Nanobody design against a chalcone isomerase domain-containing protein

A tryptophan on a strand is the landmark of this site on a chalcone isomerase domain-containing protein from Gammaproteobacteria. Aromatic and methionine side chains lie nearby, and a helical surface rich in charged residues completes the site. The binder is a 118-residue nanobody. All structures and binding outcomes here are computed, and none is measured in the lab.

Target sequence: MKYLPIIMALTLGGMAPSPAWSQVSFKAVGEGVMSYMFWDLYRAKLATTDGDYQAGEHPVRLTLTYLRDIEASDIVKATFDQWRHLDKAQYVSEYGDTLQGLWPDITEGDSLAFETNEQGVGTFYYNGEKLQTIEQQAFSEAFLAIWLSPNTSEPKLRQKLIGASE

Starting nanobody: QVQLVETGGGLVQPGGSLKLSCAASGSDSEPNAYGWYRQAPGKQRELVATMLLSMPDYSEDSVKGRFTISRDNAKNTVYLQMNSLKPEDTAVYYCNAGDYYNPGDEYWGQGTQVTVSS

This is the structural model for those sequences.
């Protein structure tokens, strides 16, 4: 009797609030639009804690704001095709299963963000809501390389993202 | 090397339908961007419909709702379903395929004639 109501009231009703998203203060480095032919696919923004970017630096945040609808399977295929473009087909084998079911279908105006902590561990967010943390630091380098590698398929977008073409 | 072959053209009356096919063959590359273009006599080639990954789009309102681009990934084939055909749709229709990560790498078919006439 004595513990039942108190323990239930004190049963550690697990009241720790879920963080909405990262508490790191990010500053913009650069941004650009990904276009193909006459299409605009998304606006990309790169941010760091001091507003400058050096290769391999963490924390970073890359935010894609989509300018049209895209299916999750198309995002996965685009990721695989970009890794193959970088001559990194091993990333498709190593991380392909990790990407299955990771992202929702996107409606125009939605955002996907990838944010790393100081150790380079990355987390995906959809419209500010956490999707998944990927504990492998190497994944973050593989994923960010799509935009930030000197061999990116979009060298003009890279220049805008890293602040080099202001 | 990718080779593209268009089929399905022909003569049709106004209001009729045709389904064009563009079969891709050759090396193991898998295009991620497709387009249907047309060229009427004495005019420049113009985009009719395109597909980036699975995202279709159409060049103008007069084509939208009448034409549908689609693909069958298992057959490496892209289609253009053309309904409610009009005389102004008369042209040679070409398919195009490429890799949007390498914009200089694109392939064209030899074209198929579509004639809309009474």
């Amino acid at each position: 009797m004595k513990y039942l109501p108190i323990i239930m009231a004190l049963t550690l009703g697990g009241m720790a609030p879920s963080p909405a998203w990262s508490q790191v203060s990010f500053k913009a480095v650069g941004e650009g639009v990904m276009s193909y032919m006459f299409w605009d696919l998304y606006r990309a923004k790169l941010a760091t804690t001091d507003g400058d970017y050096q290769a391999g630096e963490h924390p970073v945040r890359l935010t894609l704001t989509y300018l049209r609808d895209i299916e999750a399977s198309d995002i996965v295929k685009a990721t695989f095709d970009q890794w193959r473009h970088l001559d990194k087909a091993q990333y498709v084998s190593e991380y392909g299963d990790t990407l299955q079911g990771l992202w929702p279908d996107i409606t125009e105006g939605d955002s996907l963000a990838f944010e790393t902590n100081e150790q380079g561990v990355g987390t995906f967010y959809y419209n500010g809501e956490k999707l998944q943390t990927i504990e492998q630091q190497a994944f973050s380098e593989a994923f960010l390389a799509i935009w930030l590698s000197p061999n990116t398929s979009e060298p003009k977008l890279r220049q805008k993202l890293i602040g080099a073409s202001e | 090397q990718v080779q593209l072959v268009e089929t399905g053209g022909g003569l049709v009356q106004p209001g009729g339908s045709l389904k064009l096919s563009c079969a891709a063959s050759g090396s193991d590359s898998e295009p991620n961007a497709y387009g249907w273009y047309r060229q009427a006599p004495g005019k420049q080639r113009e985009l009719v419909a395109t597909m980036l990954l699975s995202m279709p789009d159409y060049s103008e309102d007069s084509v939208k709702g009448r034409f549908t681009i689609s693909r069958d990934n298992a057959k490496n084939t892209v289609y253009l379903q053309m309904n409610s055909l009009k005389p102004e749709d008369t042209a040679v229709y070409y398919c195009n395929a490429g890799d949007y990560y390498n914009p200089g790498d694109e392939y064209w078919g030899q074209g198929t004639q579509v004639t809309v006439s009474s």

Numbering is sequential along each chain and follows no antibody scheme. The binder's CDR2 initially reaches from the target's W39 to its helical D74, while CDR3 spans the target's Y36 and H85. Changes are always in the binder and are made on the template, the best design so far.

Trial 1. Predicted binding after L53->M, M55->L and N102->D deteriorates sharply. In the template, L53 rests on target D74 and K77, M55 lies against target W39, L41, R68 and I70, and N102 hydrogen-bonds to target H85. The variant has no reliable pose, so the loss cannot be traced to a particular contact.

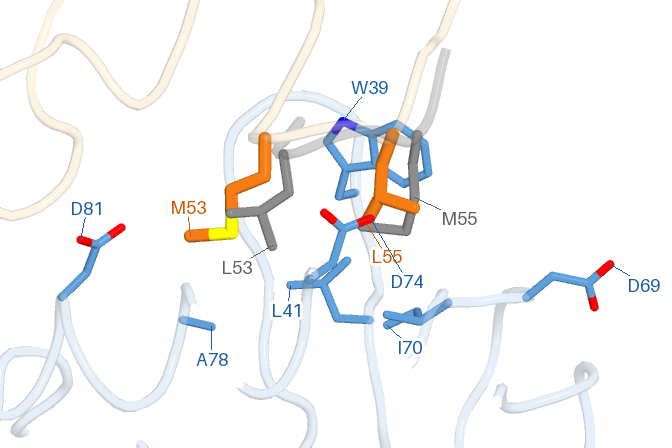
M55->L and L53->M near target W39, L41, I70 and D74, with old side chains gray, new ones orange and target residues blue. These views use one predicted model apiece and draw its polar contacts as dashes; the description keeps to bonds found in a majority of the models.

Trial 2. Incorporating L52->Y, L53->F and M55->V is expected to reduce affinity greatly. L52 normally sits against target Y36 and W39. Enlarging two adjacent leucines while shortening the methionine may spoil the fit of CDR2, but no dependable complex emerges to show this.

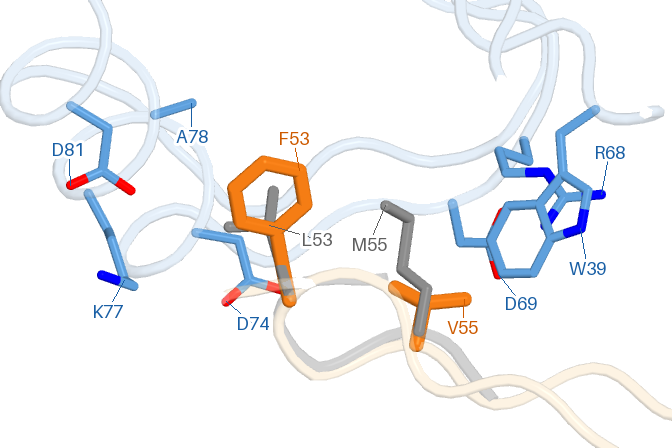
M55->V and L53->F laid onto the earlier pose, near target W39, R68, D74 and K77.

Trial 3. With L53->F, D57->R and Y100->W, the nanobody is modelled as a far looser binder than the template. The changes reverse a charge beside target W39 and enlarge the ring that meets target M34 and Y36. The pose is too uncertain to show which matters.

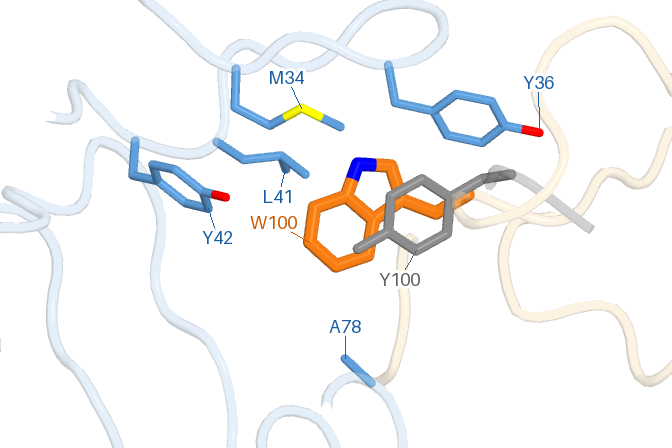
Y100->W beside target M34, Y36 and L41.

Trial 4. Computed binding after T50->R, L53->E and Y101->S falls steeply. T50 has no steady contact in the template, whereas Y101 covers target A78, D81, Q82 and S153. Serine cannot span that surface, and glutamate at 53 could be repelled by target D74. Without a credible pose, both explanations remain inferences.

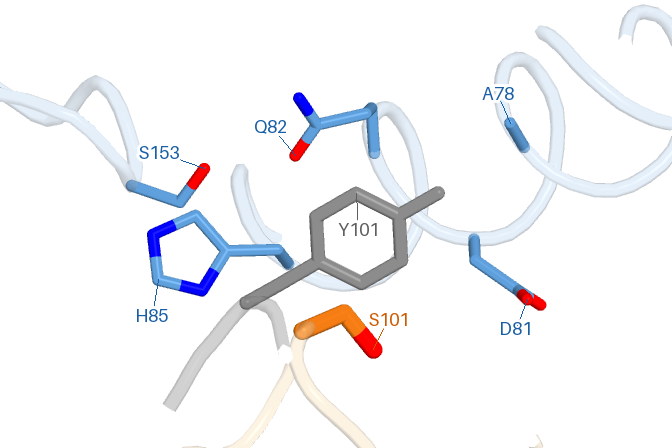
Y101->S laid onto the earlier pose, near target A78, D81, Q82 and S153.

Trial 5. Incorporating S29->F, Y100->M and Y101->F is predicted to boost affinity, and this becomes the template. F101 keeps the tyrosine's contacts and adds a backbone hydrogen bond to target H85, suggesting that the hydroxyl is dispensable. M100 retains target Y36 but leaves M34, and binder L52 gains target L41. Position 29 makes no steady contact before or after.

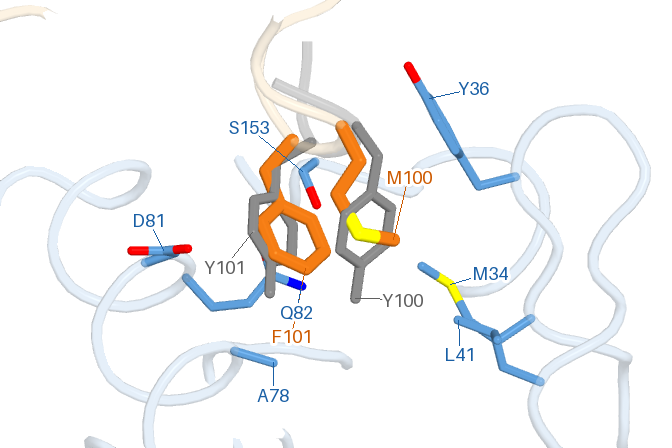
Y101->F and Y100->M among target M34, Y36, A78, D81 and Q82.

Trial 6. P31->Y, L52->F and S54->H give a much looser binder in the prediction, with no settled pose. P31 only grazes target K77, but S54 holds target D74 through backbone and side-chain hydrogen bonds that a bulky histidine may disrupt. As in trial 2, a ring at 52 might also crowd target Y36 and W39.

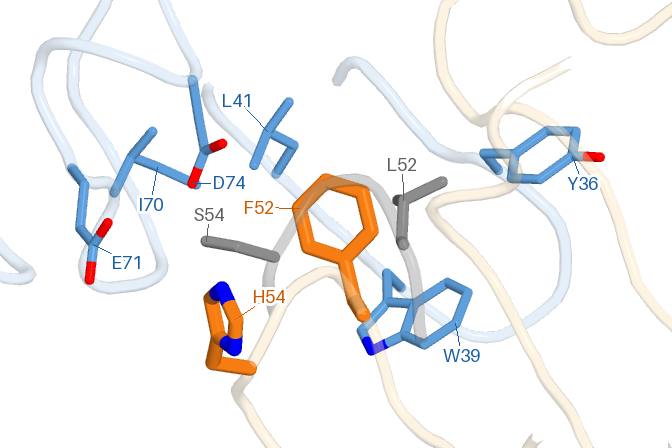
L52->F and S54->H near target Y36, W39, L41 and D74.

Trial 7. Modelled binding after L53->F, D57->L and G98->N improves, and all three are carried forward. F53 extends the leucine's contact with target D74 and K77 to A78. L57 meets target W39 and R68, where the aspartate met F38 and W39, and a nonpolar side chain plausibly suits the tryptophan better. N98 hydrogen-bonds to target Y36, where glycine made no steady contact. L53->F also appears in trials 2 and 3, so its accompanying changes evidently matter.

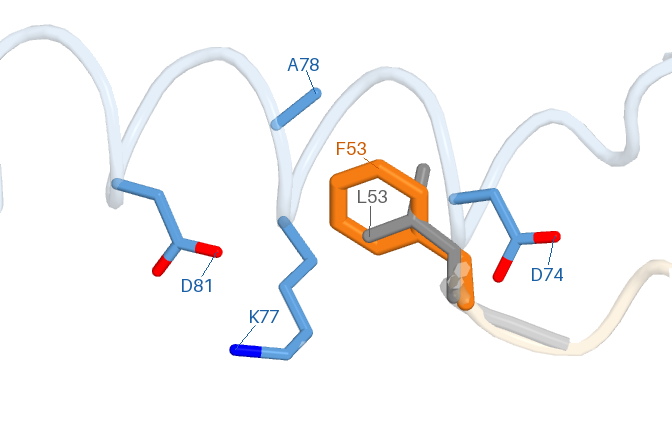
L53->F against target D74, K77, A78 and D81.

Trial 8. Incorporating N32->T, A33->S and Y34->I is expected to leave affinity about the same, so the template stays. T32 loses the asparagine's hydrogen bond to target D81, while S33 adds one to target Y36, which the alanine only rested against. These effects may offset each other. Binder position 34 has no steady contact either way.

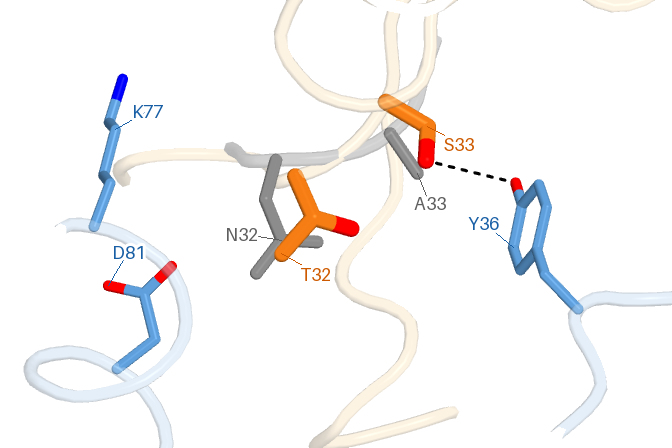
A33->S and N32->T near target Y36, K77 and D81.

Trial 9. With T50->W, F53->H and Y58->F, the nanobody is predicted to bind far more loosely. W50 keeps target Y36 and W39, H53 keeps the phenylalanine's partners, and F58 stays on target W39. New hydrogen bonds even join W50 to target Y36 and H53 to target D81. However, binder A33, L52 and F101 lose target Y36, L41 and A78, respectively, so the bulky tryptophan may be displacing its neighbors.

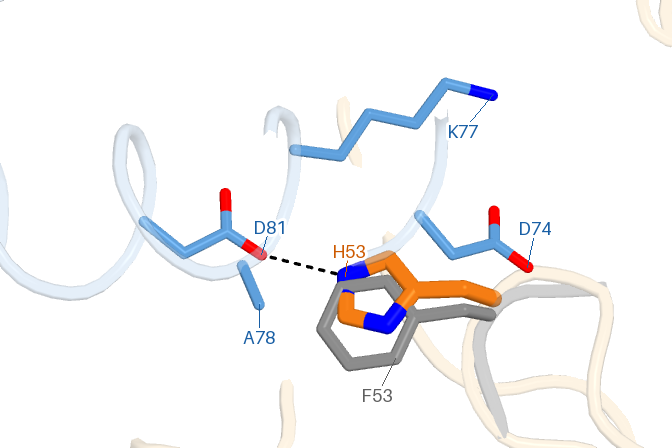
F53->H beside target D74, K77, A78 and D81.

Trial 10. Computed binding after M55->F, Y58->G and M100->L deteriorates greatly. F55 adds target R68 to the methionine's contact with I70, and L100 reaches target M34 as well as Y36. G58, however, scarcely meets target W39. Losing the tyrosine's packing and loosening the backbone could outweigh the new contacts.

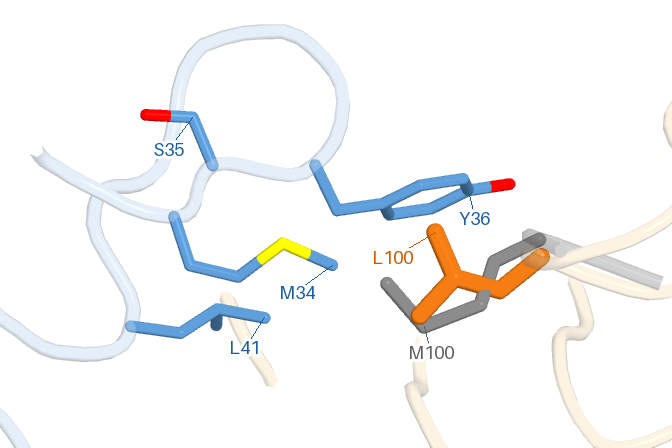
M100->L beside target M34, S35, Y36 and L41.

Trial 11. Incorporating N32->I, Y58->K and F101->V is predicted to reduce affinity drastically, and no trustworthy pose remains. Isoleucine cannot make N32's hydrogen bond to target D81, and lysine removes the ring lying on target W39. Valine is probably too short to reach from target M34 to Q82 and S153 as F101 does.

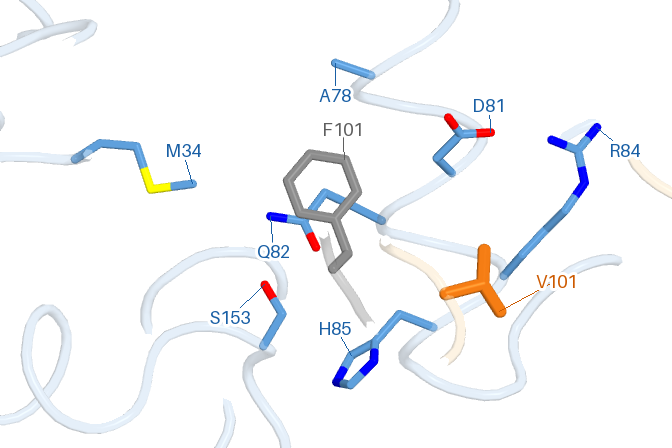
F101->V laid onto the earlier pose, near target M34, A78, D81, Q82 and S153.

Trial 12. F53->L, L57->S and F101->L yield a much looser binder in the model. L53 gives up target A78, and S57 keeps target W39 but loses R68. L101 touches target D81, Q82 and H85 but leaves M34, A78 and S153. Both position 101 and its neighbor N102 lose their hydrogen bonds to target H85. The smaller side chains appear to leave the site underfilled.

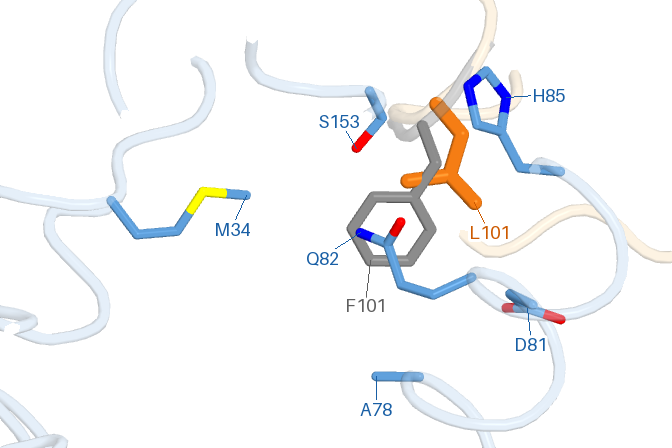
F101->L among target M34, A78, D81, Q82, H85 and S153.

Trial 13. Predicted binding after L57->H, N98->D and F101->L drops steeply. H57 stays on target W39 and trades R68 for F38, while D98 preserves the hydrogen bond to target Y36. L101 retains only target D81 and Q82, and binder S54 loses its backbone bond to target D74. The leucine at 101, shared with trial 12, is a likely contributor.

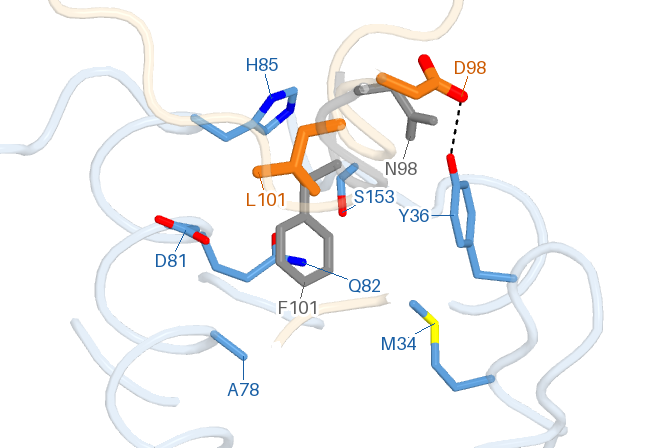
F101->L and N98->D near target Y36, A78, D81 and Q82.

Trial 14. Incorporating D28->T, P31->I and M55->L is expected to boost affinity, and the variant becomes the template. L55 rests on target R68 where the methionine met I70. Position 28 still has no steady contact, and I31 brushes target K77 as the proline did. Binder L47 gains target M37, and Y58 exchanges packing on target W39 for a backbone hydrogen bond. These shifts do not clearly explain the gain.

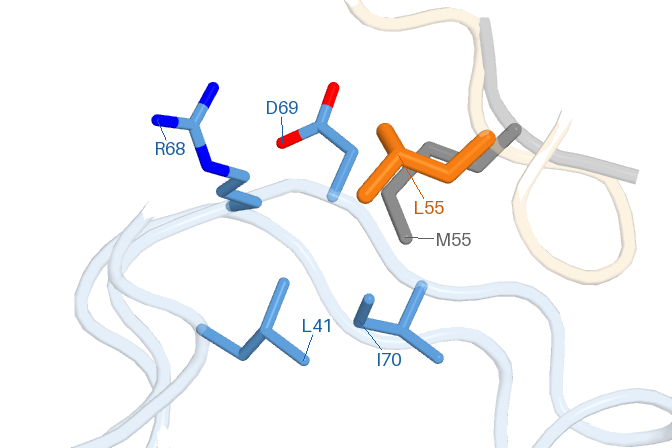
M55->L near target L41, R68, D69 and I70.

Trial 15. With S54->T, L55->G and L57->N, the nanobody is modelled as a looser binder than the template. T54 preserves both kinds of hydrogen bond to target D74. G55 and N57, however, lose the leucines' contacts with target R68, and N57 only skims target W39. The missing nonpolar surface is the likelier cause.

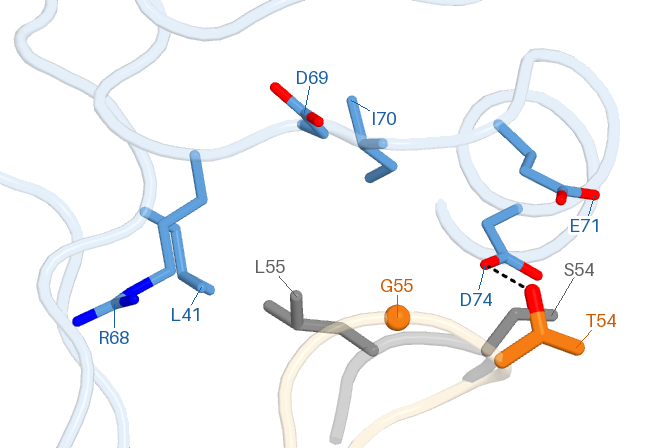
S54->T and L55->G near target R68, I70 and D74.

Trial 16. Computed binding after A33->V, T50->F and N102->Q deteriorates. V33 still rests on target Y36, Q102 still hydrogen-bonds to target H85, and F50 adds target M37 to Y36 and W39. Binder L47 loses target M37 and W39, and Y58 reverts from its backbone bond to packing. As in trial 9, a large ring at 50 may disturb the surrounding fit.

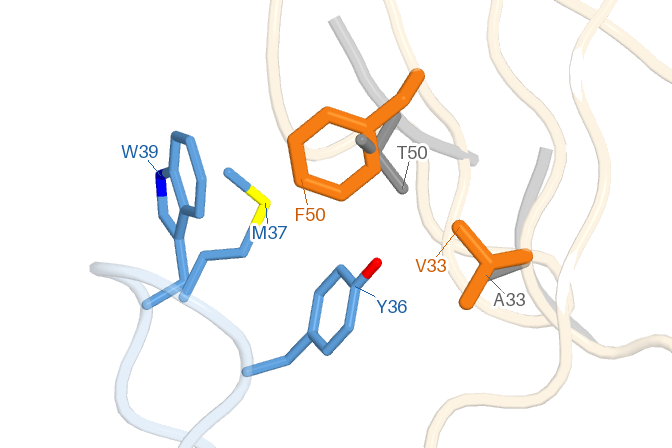
T50->F and A33->V beside target Y36, M37 and W39.

The best design is the one from trial 14, which also carries the changes from trials 5 and 7. It is predicted to bind far better than the start, with a confidently modelled interface. In this complex, binder F29 rests on target R84 and makes a backbone hydrogen bond to target K77.

Final nanobody: QVQLVETGGGLVQPGGSLKLSCAASGSTFEINAYGWYRQAPGKQRELVATMLFSLPLYSEDSVKGRFTISRDNAKNTVYLQMNSLKPEDTAVYYCNANDMFNPGDEYWGQGTQVTVSS

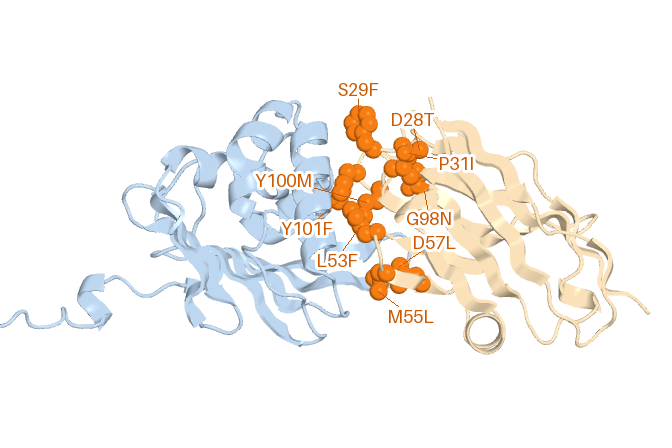
The final complex, with the target pale blue, the binder pale orange and side chains that differ from the start as orange spheres.

Every trial combines changes, so preferences at single positions are inferred. Against the target's helical surface, the predictions favor phenylalanines at binder positions 53 and 101. Around target Y36, W39, L41 and R68, they favor leucines at binder positions 47, 52, 55 and 57, along with M100 and Y58. Small polar binder side chains supply the hydrogen bonds: S54 to target D74, N98 to target Y36 and N102 to target H85. The bond from binder N32 to target D81 appears more negotiable.

The predictions disfavor bulky residues at binder positions 50 and 52, smaller residues at 101, and loss of side-chain packing at 55, 57 and 58. Added hydrogen bonds or contacts do not reliably improve predicted binding when the neighboring fit suffers.